Designing a minibinder against a carrier domain-containing protein

Target, a carrier domain-containing protein: MALTPHAAGRHRVRERRSATMSTAEEISTLLVANFGTDPLAIAPEVSLRHLRLDSLALEELRLIIEDRMGVDLDDVQLSSRDTVGRLVDLVHRKAAA

Starting binder: DVDLDAMSDEEQDRFFDDLLEDLKERKRRYPPSFIRRLVRRLARRYASSPPGSRWQRRVEAQL

Predicted complex (target, then binder):
Amino acid sequence: MALTPHAAGRHRVRERRSATMSTAEEISTLLVANFGTDPLAIAPEVSLRHLRLDSLALEELRLIIEDRMGVDLDDVQLSSRDTVGRLVDLVHRKAAA
Amino acid sequence: DVDLDAMSDEEQDRFFDDLLEDLKERKRRYPPSFIRRLVRRLARRYASSPPGSRWQRRVEAQL
Repeated sequence: MALTPHAAGRHRVRERRSATMSTAEEISTLLVANFGTDPLAIAPEVSLRHLRLDSLALEELRLIIEDRMGVDLDDVQLSSRDTVGRLVDLVHRKAAA
Repeated sequence: DVDLDAMSDEEQDRFFDDLLEDLKERKRRYPPSFIRRLVRRLARRYASSPPGSRWQRRVEAQL
């Protein structure tokens, strides 16, 4: 910054300056790393069932998110019919509370 | 997603046998403490019925 005055670039640098991953990025990474989900298949409107997550995988995912992000999801209603976007929203709200 | 009360006895047995088999694969990837937590969470979801309680005892005996 001190070497170049990029006011427009500050919006982009600010997004990149957020070194921590967003909730959506964290969950996408977990899906790929722990469940082998195709990263190209992950989109907000896609259901967890479409990603082939069964009942065991959903409980596994719940625990992994809790451990990674320091949230408590035990009382959160989560089913295979929920979309990735809804999952992200639920987790984001728990992290902000 | 899973309604045990809508399943026949044979369907429930198959569901729980499949669940046990899937857990064996997880036991190779995760530490025992994680598996215990996972089993407890699954048991809370299914143990409200006699088949779920029997399953919980079987799984805990194998940990």

All structures and binding changes described here are computed predictions, not measurements.

Variant 1. The starting binder is the first reference. Its R41 forms salt bridges with target E66 and D74, rests against L63 and lies near the like-charged R62. Is binding increased, decreased or unchanged by R41L? Prediction: greatly decreased. The variant cannot be placed reliably on the target, probably because leucine cannot pair with the two acids. The replacement is dropped.

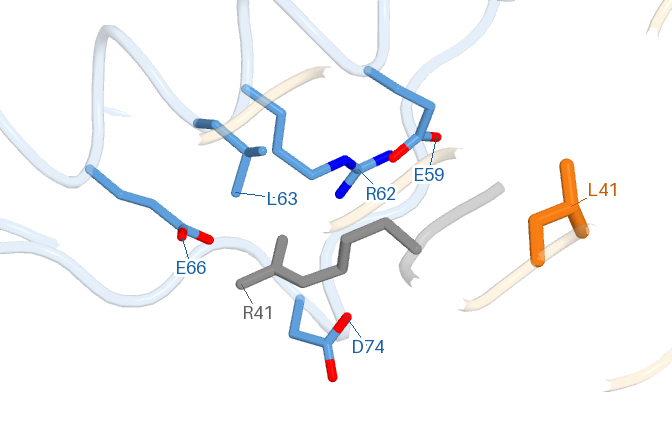
R41L is overlaid on the earlier pose, with the old side chain gray, the new one orange and target E59, R62, L63, E66 and D74 blue. These views use one predicted model apiece and draw its polar contacts as dashes; a bond that most other predictions lack is treated as absent in the text.

Variant 2. L38, in the binder's second helix, nestles against target L56, E59, E60 and L63. If the budget covers only variants that improve binding, does L38G qualify? Prediction: it doesn't; binding goes down sharply. No dependable bound arrangement emerges, and the reference stays. Glycine likely leaves a hollow in the middle of the interface and may also loosen the helix.

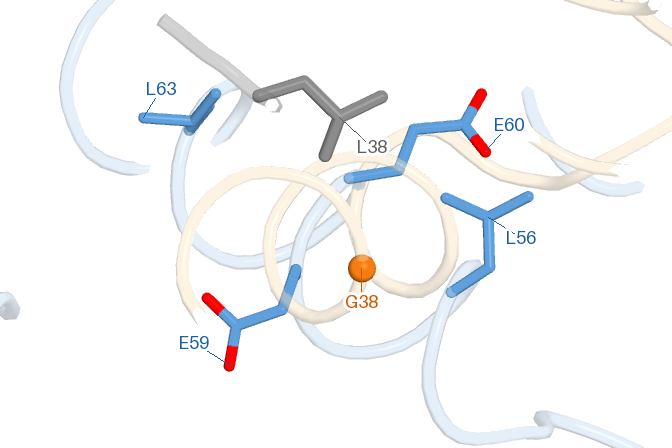
L38G is overlaid on the earlier pose beside target L56, E59, E60 and L63.

Variant 3. R29, at the end of the binder's first helix, hydrogen-bonds to the backbone of target N34 and forms a salt bridge with E60. Does binding rise after R29P? Prediction: no, it falls steeply. Proline makes no lasting contact, and binder D1 loses contacts with target S80. Lost polar bonds and a distorted helix end could both contribute, so R29 stays.

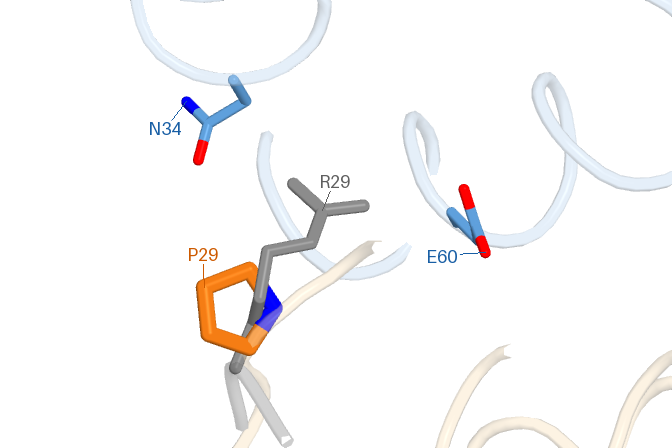
R29P is shown with target N34 and E60.

Variant 4. Binder K27 has no regular partner on the target, while R44 forms a salt bridge with target D74. Do you think K27A with R44G holds the target more firmly than the reference does? Prediction: no, about as firmly. Neither new residue engages the target, and the pair is not kept. The bridge seems dispensable, perhaps because binder R41 also pairs with that aspartate.

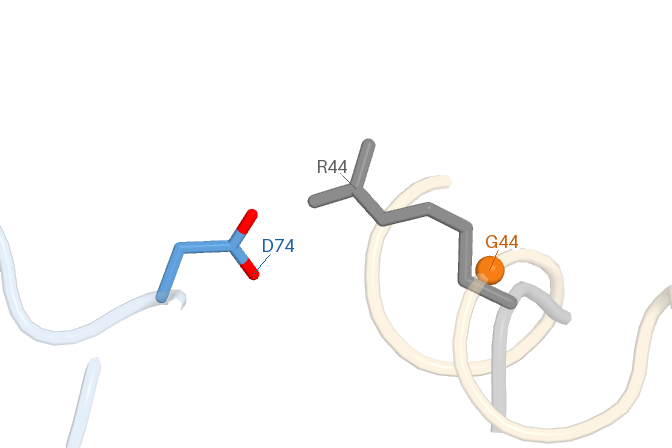
R44G is shown with target D74.

Variant 5. V2, in the binder's opening loop, only grazes target S55. Briefly, what does V2N do to binding? Prediction: essentially no effect. Asparagine grazes the same residue, while binder D1 loses contacts with target S80 and binder D22 comes away from target L56. Those contacts appear to count for little, and the reference stands.

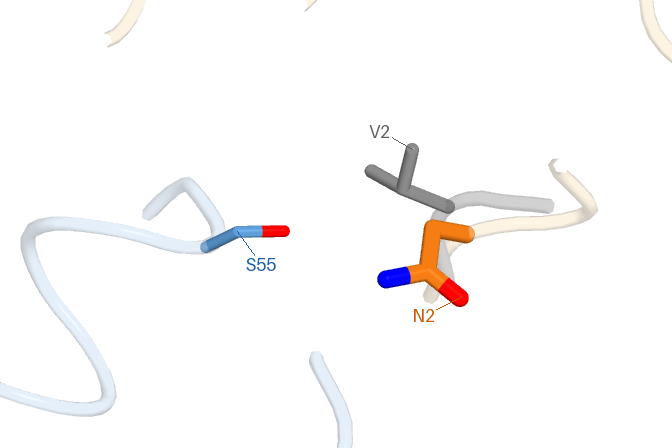
V2N is shown with target S55.

Variant 6. D22, in the binder's first helix, leans on target L56 and sits close to the negatively charged target D54. Is D22G favourable or unfavourable for binding? Prediction: favourable. Glycine only brushes target L56, binder L23 now settles against that leucine, and binder D1 stops packing against target S80. Relief of repulsion between the two aspartates is a plausible cause. This variant becomes the reference.

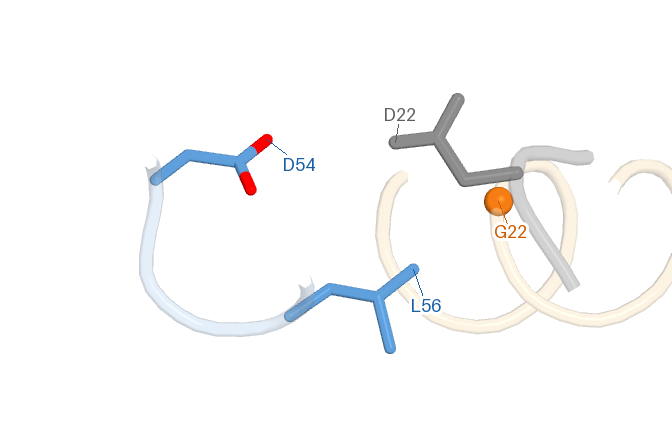
D22G is shown with target D54 and L56.

Variant 7. Neither P51, in the binder's third helix, nor the binder's own terminal L63 keeps in contact with the target. Would you class binding after P51Q and L63Q as increased, decreased or unchanged? Prediction: increased. Neither glutamine engages the target, and binder L23 eases off target L56. The contacts do not explain the gain, and neither replacement can be credited alone. Both join D22G in the new reference.

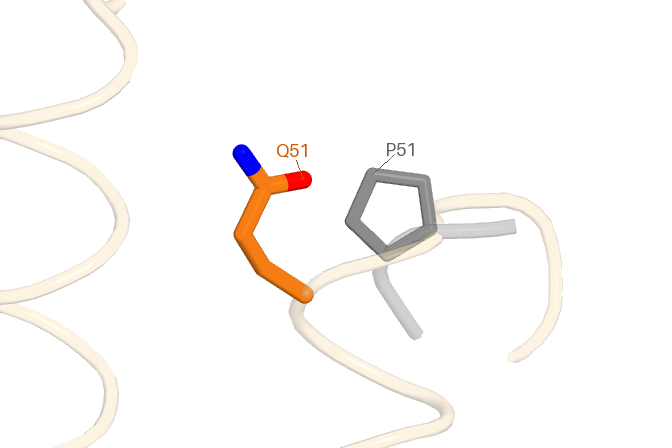
P51Q is shown with no target residue close enough to draw.

Variant 8. L23, in the binder's first helix, now only skims target L56. Does L23G earn a place on a budget reserved for better binders? Prediction: it doesn't; binding goes far down. Glycine makes no lasting contact, and the interface shifts: target L56 trades binder L19 for V2 and F15, while binder R26 stops packing against target E60. A second glycine directly after G22 may make the helix too flexible, so L23 stays.

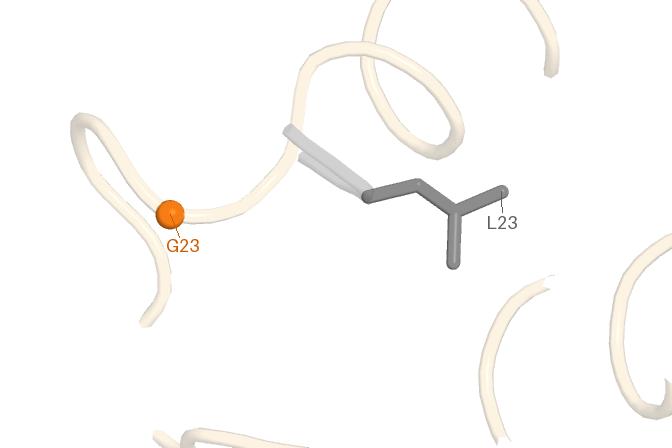
L23G is shown with the old binder overlaid on the new pose and no target residue near enough to draw.

Variant 9. Binder F15 rests on target S55, and binder L38 on target L56, E59 and L63. Does binding rise after F15I and L38I? Prediction: no, it falls a long way. Binder I15 loses touch with the target, and I38 meets target E60 in place of the leucine's partners. Isoleucine branches closer to the backbone and may fit this spot poorly, though losing the aromatic ring could also matter. Both are discarded.

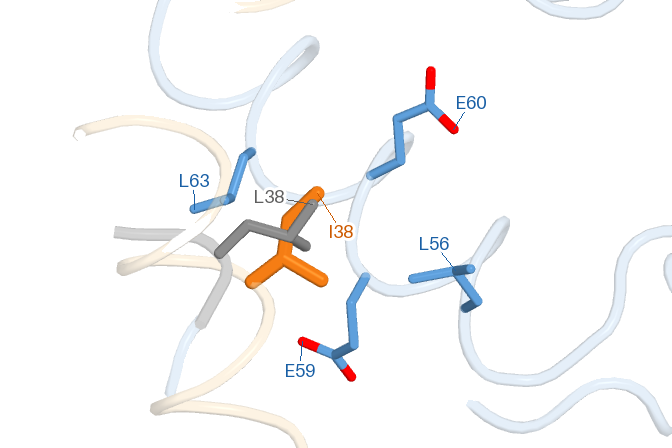
L38I is shown with target L56, E59, E60 and L63.

Variant 10. Binder K27 and Q56, in the first and third helices, have no persistent target contacts. Would K27A with Q56Y leave the target more firmly bound than the reference does? Prediction: no, about as firmly. Neither new residue reaches the target consistently, which likely explains why the added aromatic ring brings nothing. The reference is retained.

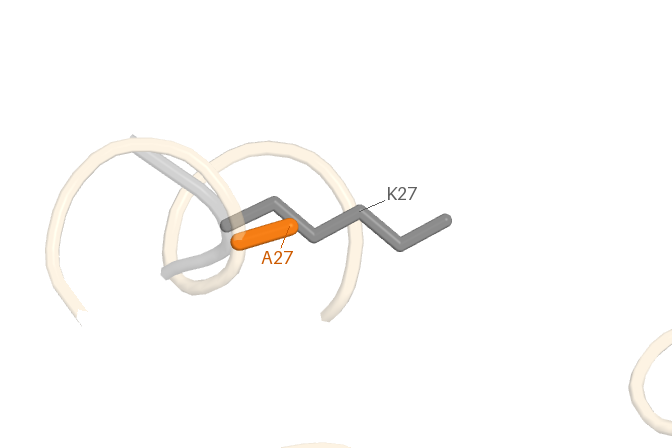
K27A is shown with no target residue within drawing range.

Variant 11. D13, in the binder's first helix, has no stable partner on the target. In short, how does D13Q affect binding? Prediction: no real effect. Glutamine finds no partner either and is not kept. Set beside D22G, this suggests that the value of removing a negative charge depends on where it sits.

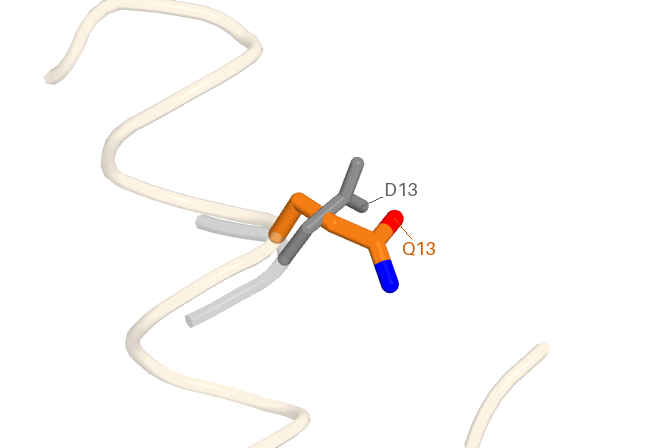
D13Q is shown with no target residue near enough to include.

Variant 12. Binder R40 lies in the second helix but, unlike its neighbour R41, makes no sustained contact with the target. Is the charge reversal R40E favourable or unfavourable? Prediction: neither; it looks neutral. Glutamate also stays clear, although binder R37 loses its salt bridge to target E66. The position probably tolerates an acid because it lies outside the contact face. The reference is unchanged.

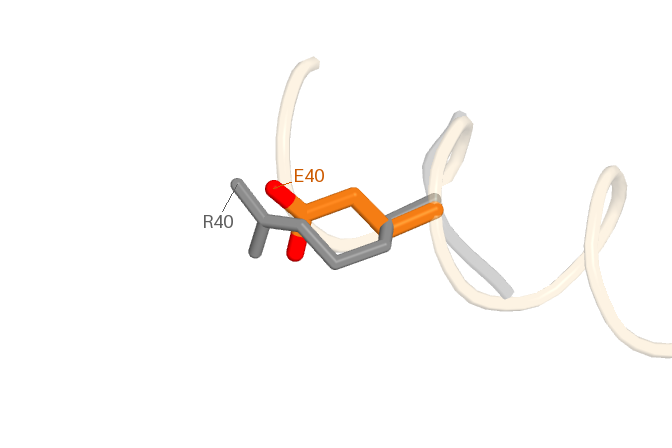
R40E is shown with no target residue close enough to appear.

Variant 13. In the binder's second helix, F34 lies against target E60, L63 and I64, while R37 touches target L63 and forms salt bridges with E66 and D67. Is binding increased, decreased or unchanged by F34L with R37I? Prediction: strongly decreased. Binder L34 scarcely reaches target L63, and I37 keeps that contact without the bridges. A new hydrogen bond from binder Y46 to target S55 does not compensate. Reduced packing, lost charge pairing or both may be responsible, and the pair is dropped.

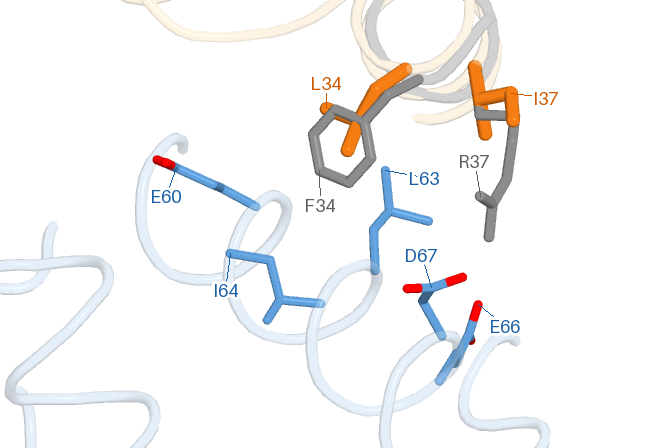
F34L and R37I are shown with target E60, L63, I64, E66 and D67.

Variant 14. Binder V2 still makes only glancing contact with target S55. With funds for improvements alone, does V2P qualify? Prediction: it doesn't; binding is flat. Proline touches the serine just as lightly and is not adopted. Together with V2N, this suggests that the loop position is undemanding.

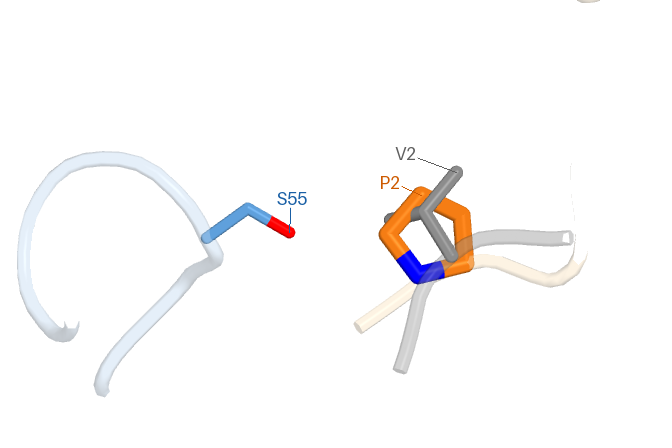
V2P is shown with target S55.

Variant 15. Binder P32 and V39 belong to the second helix and have no regular target contacts. Does binding rise after P32A and V39A? Prediction: no, it stays about level. The alanines remain uninvolved. Elsewhere, binder L42 gains contact with target L56, and binder R45 with target R62 and the backbone of D74, while binder R37 loses its bridge to target E66. These shifts may be minor or may cancel, and the reference stays.

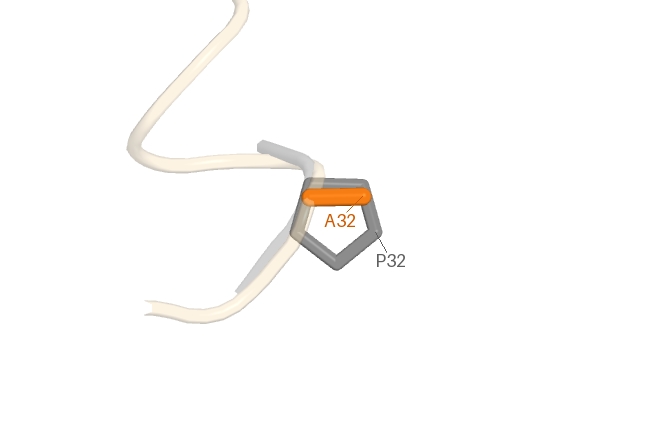
P32A is shown with no target residue close enough to draw.

Variant 16. Y30, in the loop between the binder's first two helices, lies against target E60 and hydrogen-bonds to it. Would you expect Y30R to hold the target more firmly than the reference does? Prediction: no, less firmly. Arginine forms a salt bridge with target E60 and a hydrogen bond to N34, but binder F15 and R41 lose their packing against target S55 and E59, respectively. The ring's fit seems worth more than another charge pair, so tyrosine stays.

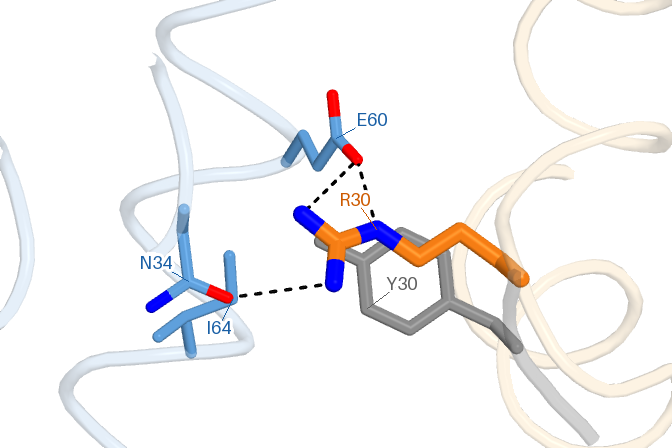
Y30R is shown with target N34, E60 and I64.

Variant 17. Binder F15 contacts target S55, and binder R44 pairs with target D74. Briefly, what does F15M with R44Q do to binding? Prediction: impairs it. Neither new residue maintains a target contact, and neither is kept. The tolerated loss of R44 in variant 4 casts suspicion on F15M, but that variant has a different background and replacement, so the cause remains open.

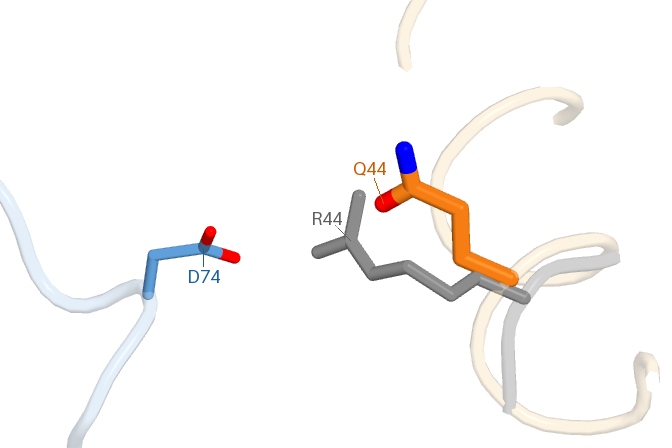
R44Q is shown with target D74.

Variant 18. Binder D1 touches target S79 and hydrogen-bonds to S80, while binder L38 sits against target L56, E59 and L63. Is D1L with L38V favourable or unfavourable? Prediction: very unfavourable. Binder L1 merely brushes target L78 and S79, V38 retains only target L63, and binder R29 loses its bridge to target E60. Valine may be too short to span the site, though its effect cannot be separated from that of D1L. Both are set aside.

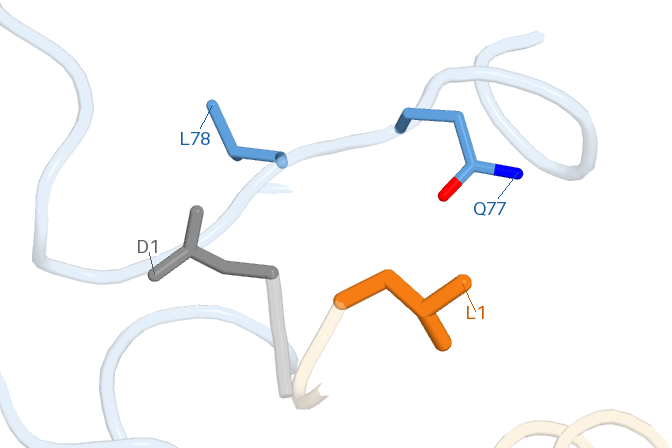
D1L is shown near target Q77 and L78, with the old binder overlaid on the new pose.

Variant 19. Binder L23 lightly touches target L56, which binder L38 also contacts along with target E59 and L63. Is binding increased, decreased or unchanged by L23K with L38M? Prediction: greatly decreased. The complex is too uncertain for new contacts to be read. A charge beside the target's leucine, a more flexible side chain at the centre, or both could be the cause, and neither replacement is kept.

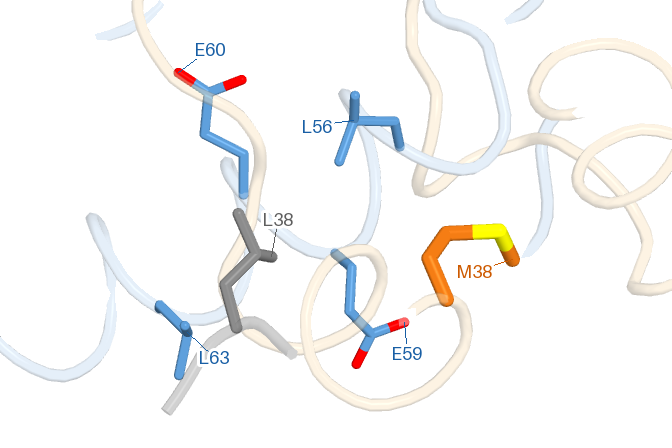
L38M is overlaid on the earlier pose beside target L56, E59, E60 and L63.

The best design overall is variant 7, which carries D22G, P51Q and L63Q and is predicted to bind far better than the start.

Final binder: DVDLDAMSDEEQDRFFDDLLEGLKERKRRYPPSFIRRLVRRLARRYASSPQGSRWQRRVEAQQ

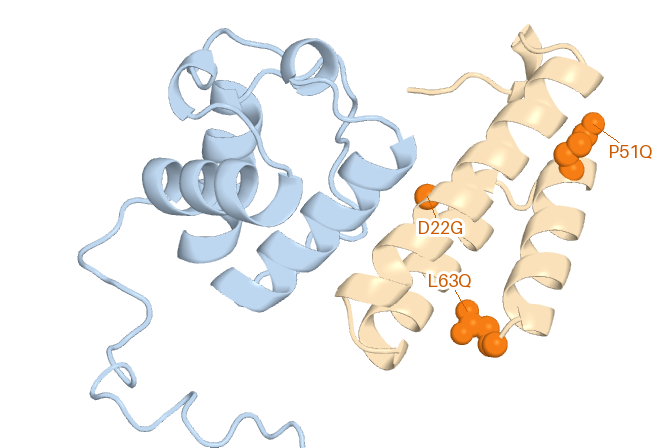
The final complex is shown with the target pale blue, the binder pale orange and the side chains that differ from the start as orange spheres.

What does this target want from a binder? The predictions favour hydrophobic packing against target L56, L63 and I64, bordered by arginines that meet the surrounding acids. At the centre, they favour leucine at binder position 38: every variant that changes it fares far worse, although only L38G tests it alone. Binder F34 and L19 extend that packing, and aromatic F15 appears useful against target S55, though none of these three is tested in isolation.

Around this core, the predictions favour binder R41 facing target E66 and D74, and binder R29 and Y30 facing target E60. Binder R26, R37 and R45 add modelled salt bridges, while R44 looks more expendable. At binder position 22, near target D54, glycine is preferred to aspartate. The glutamines at binder positions 51 and 63 are favoured as a pair, for reasons the contacts leave unclear.

The binder changes that the predictions argue against are glycine at 23 or 38, proline at 29, arginine at 30 and leucine at 41. The replacements tried at binder positions 2, 13, 27, 32, 39, 40 and 56, which have little or no contact with the target, are tolerated but offer no predicted gain.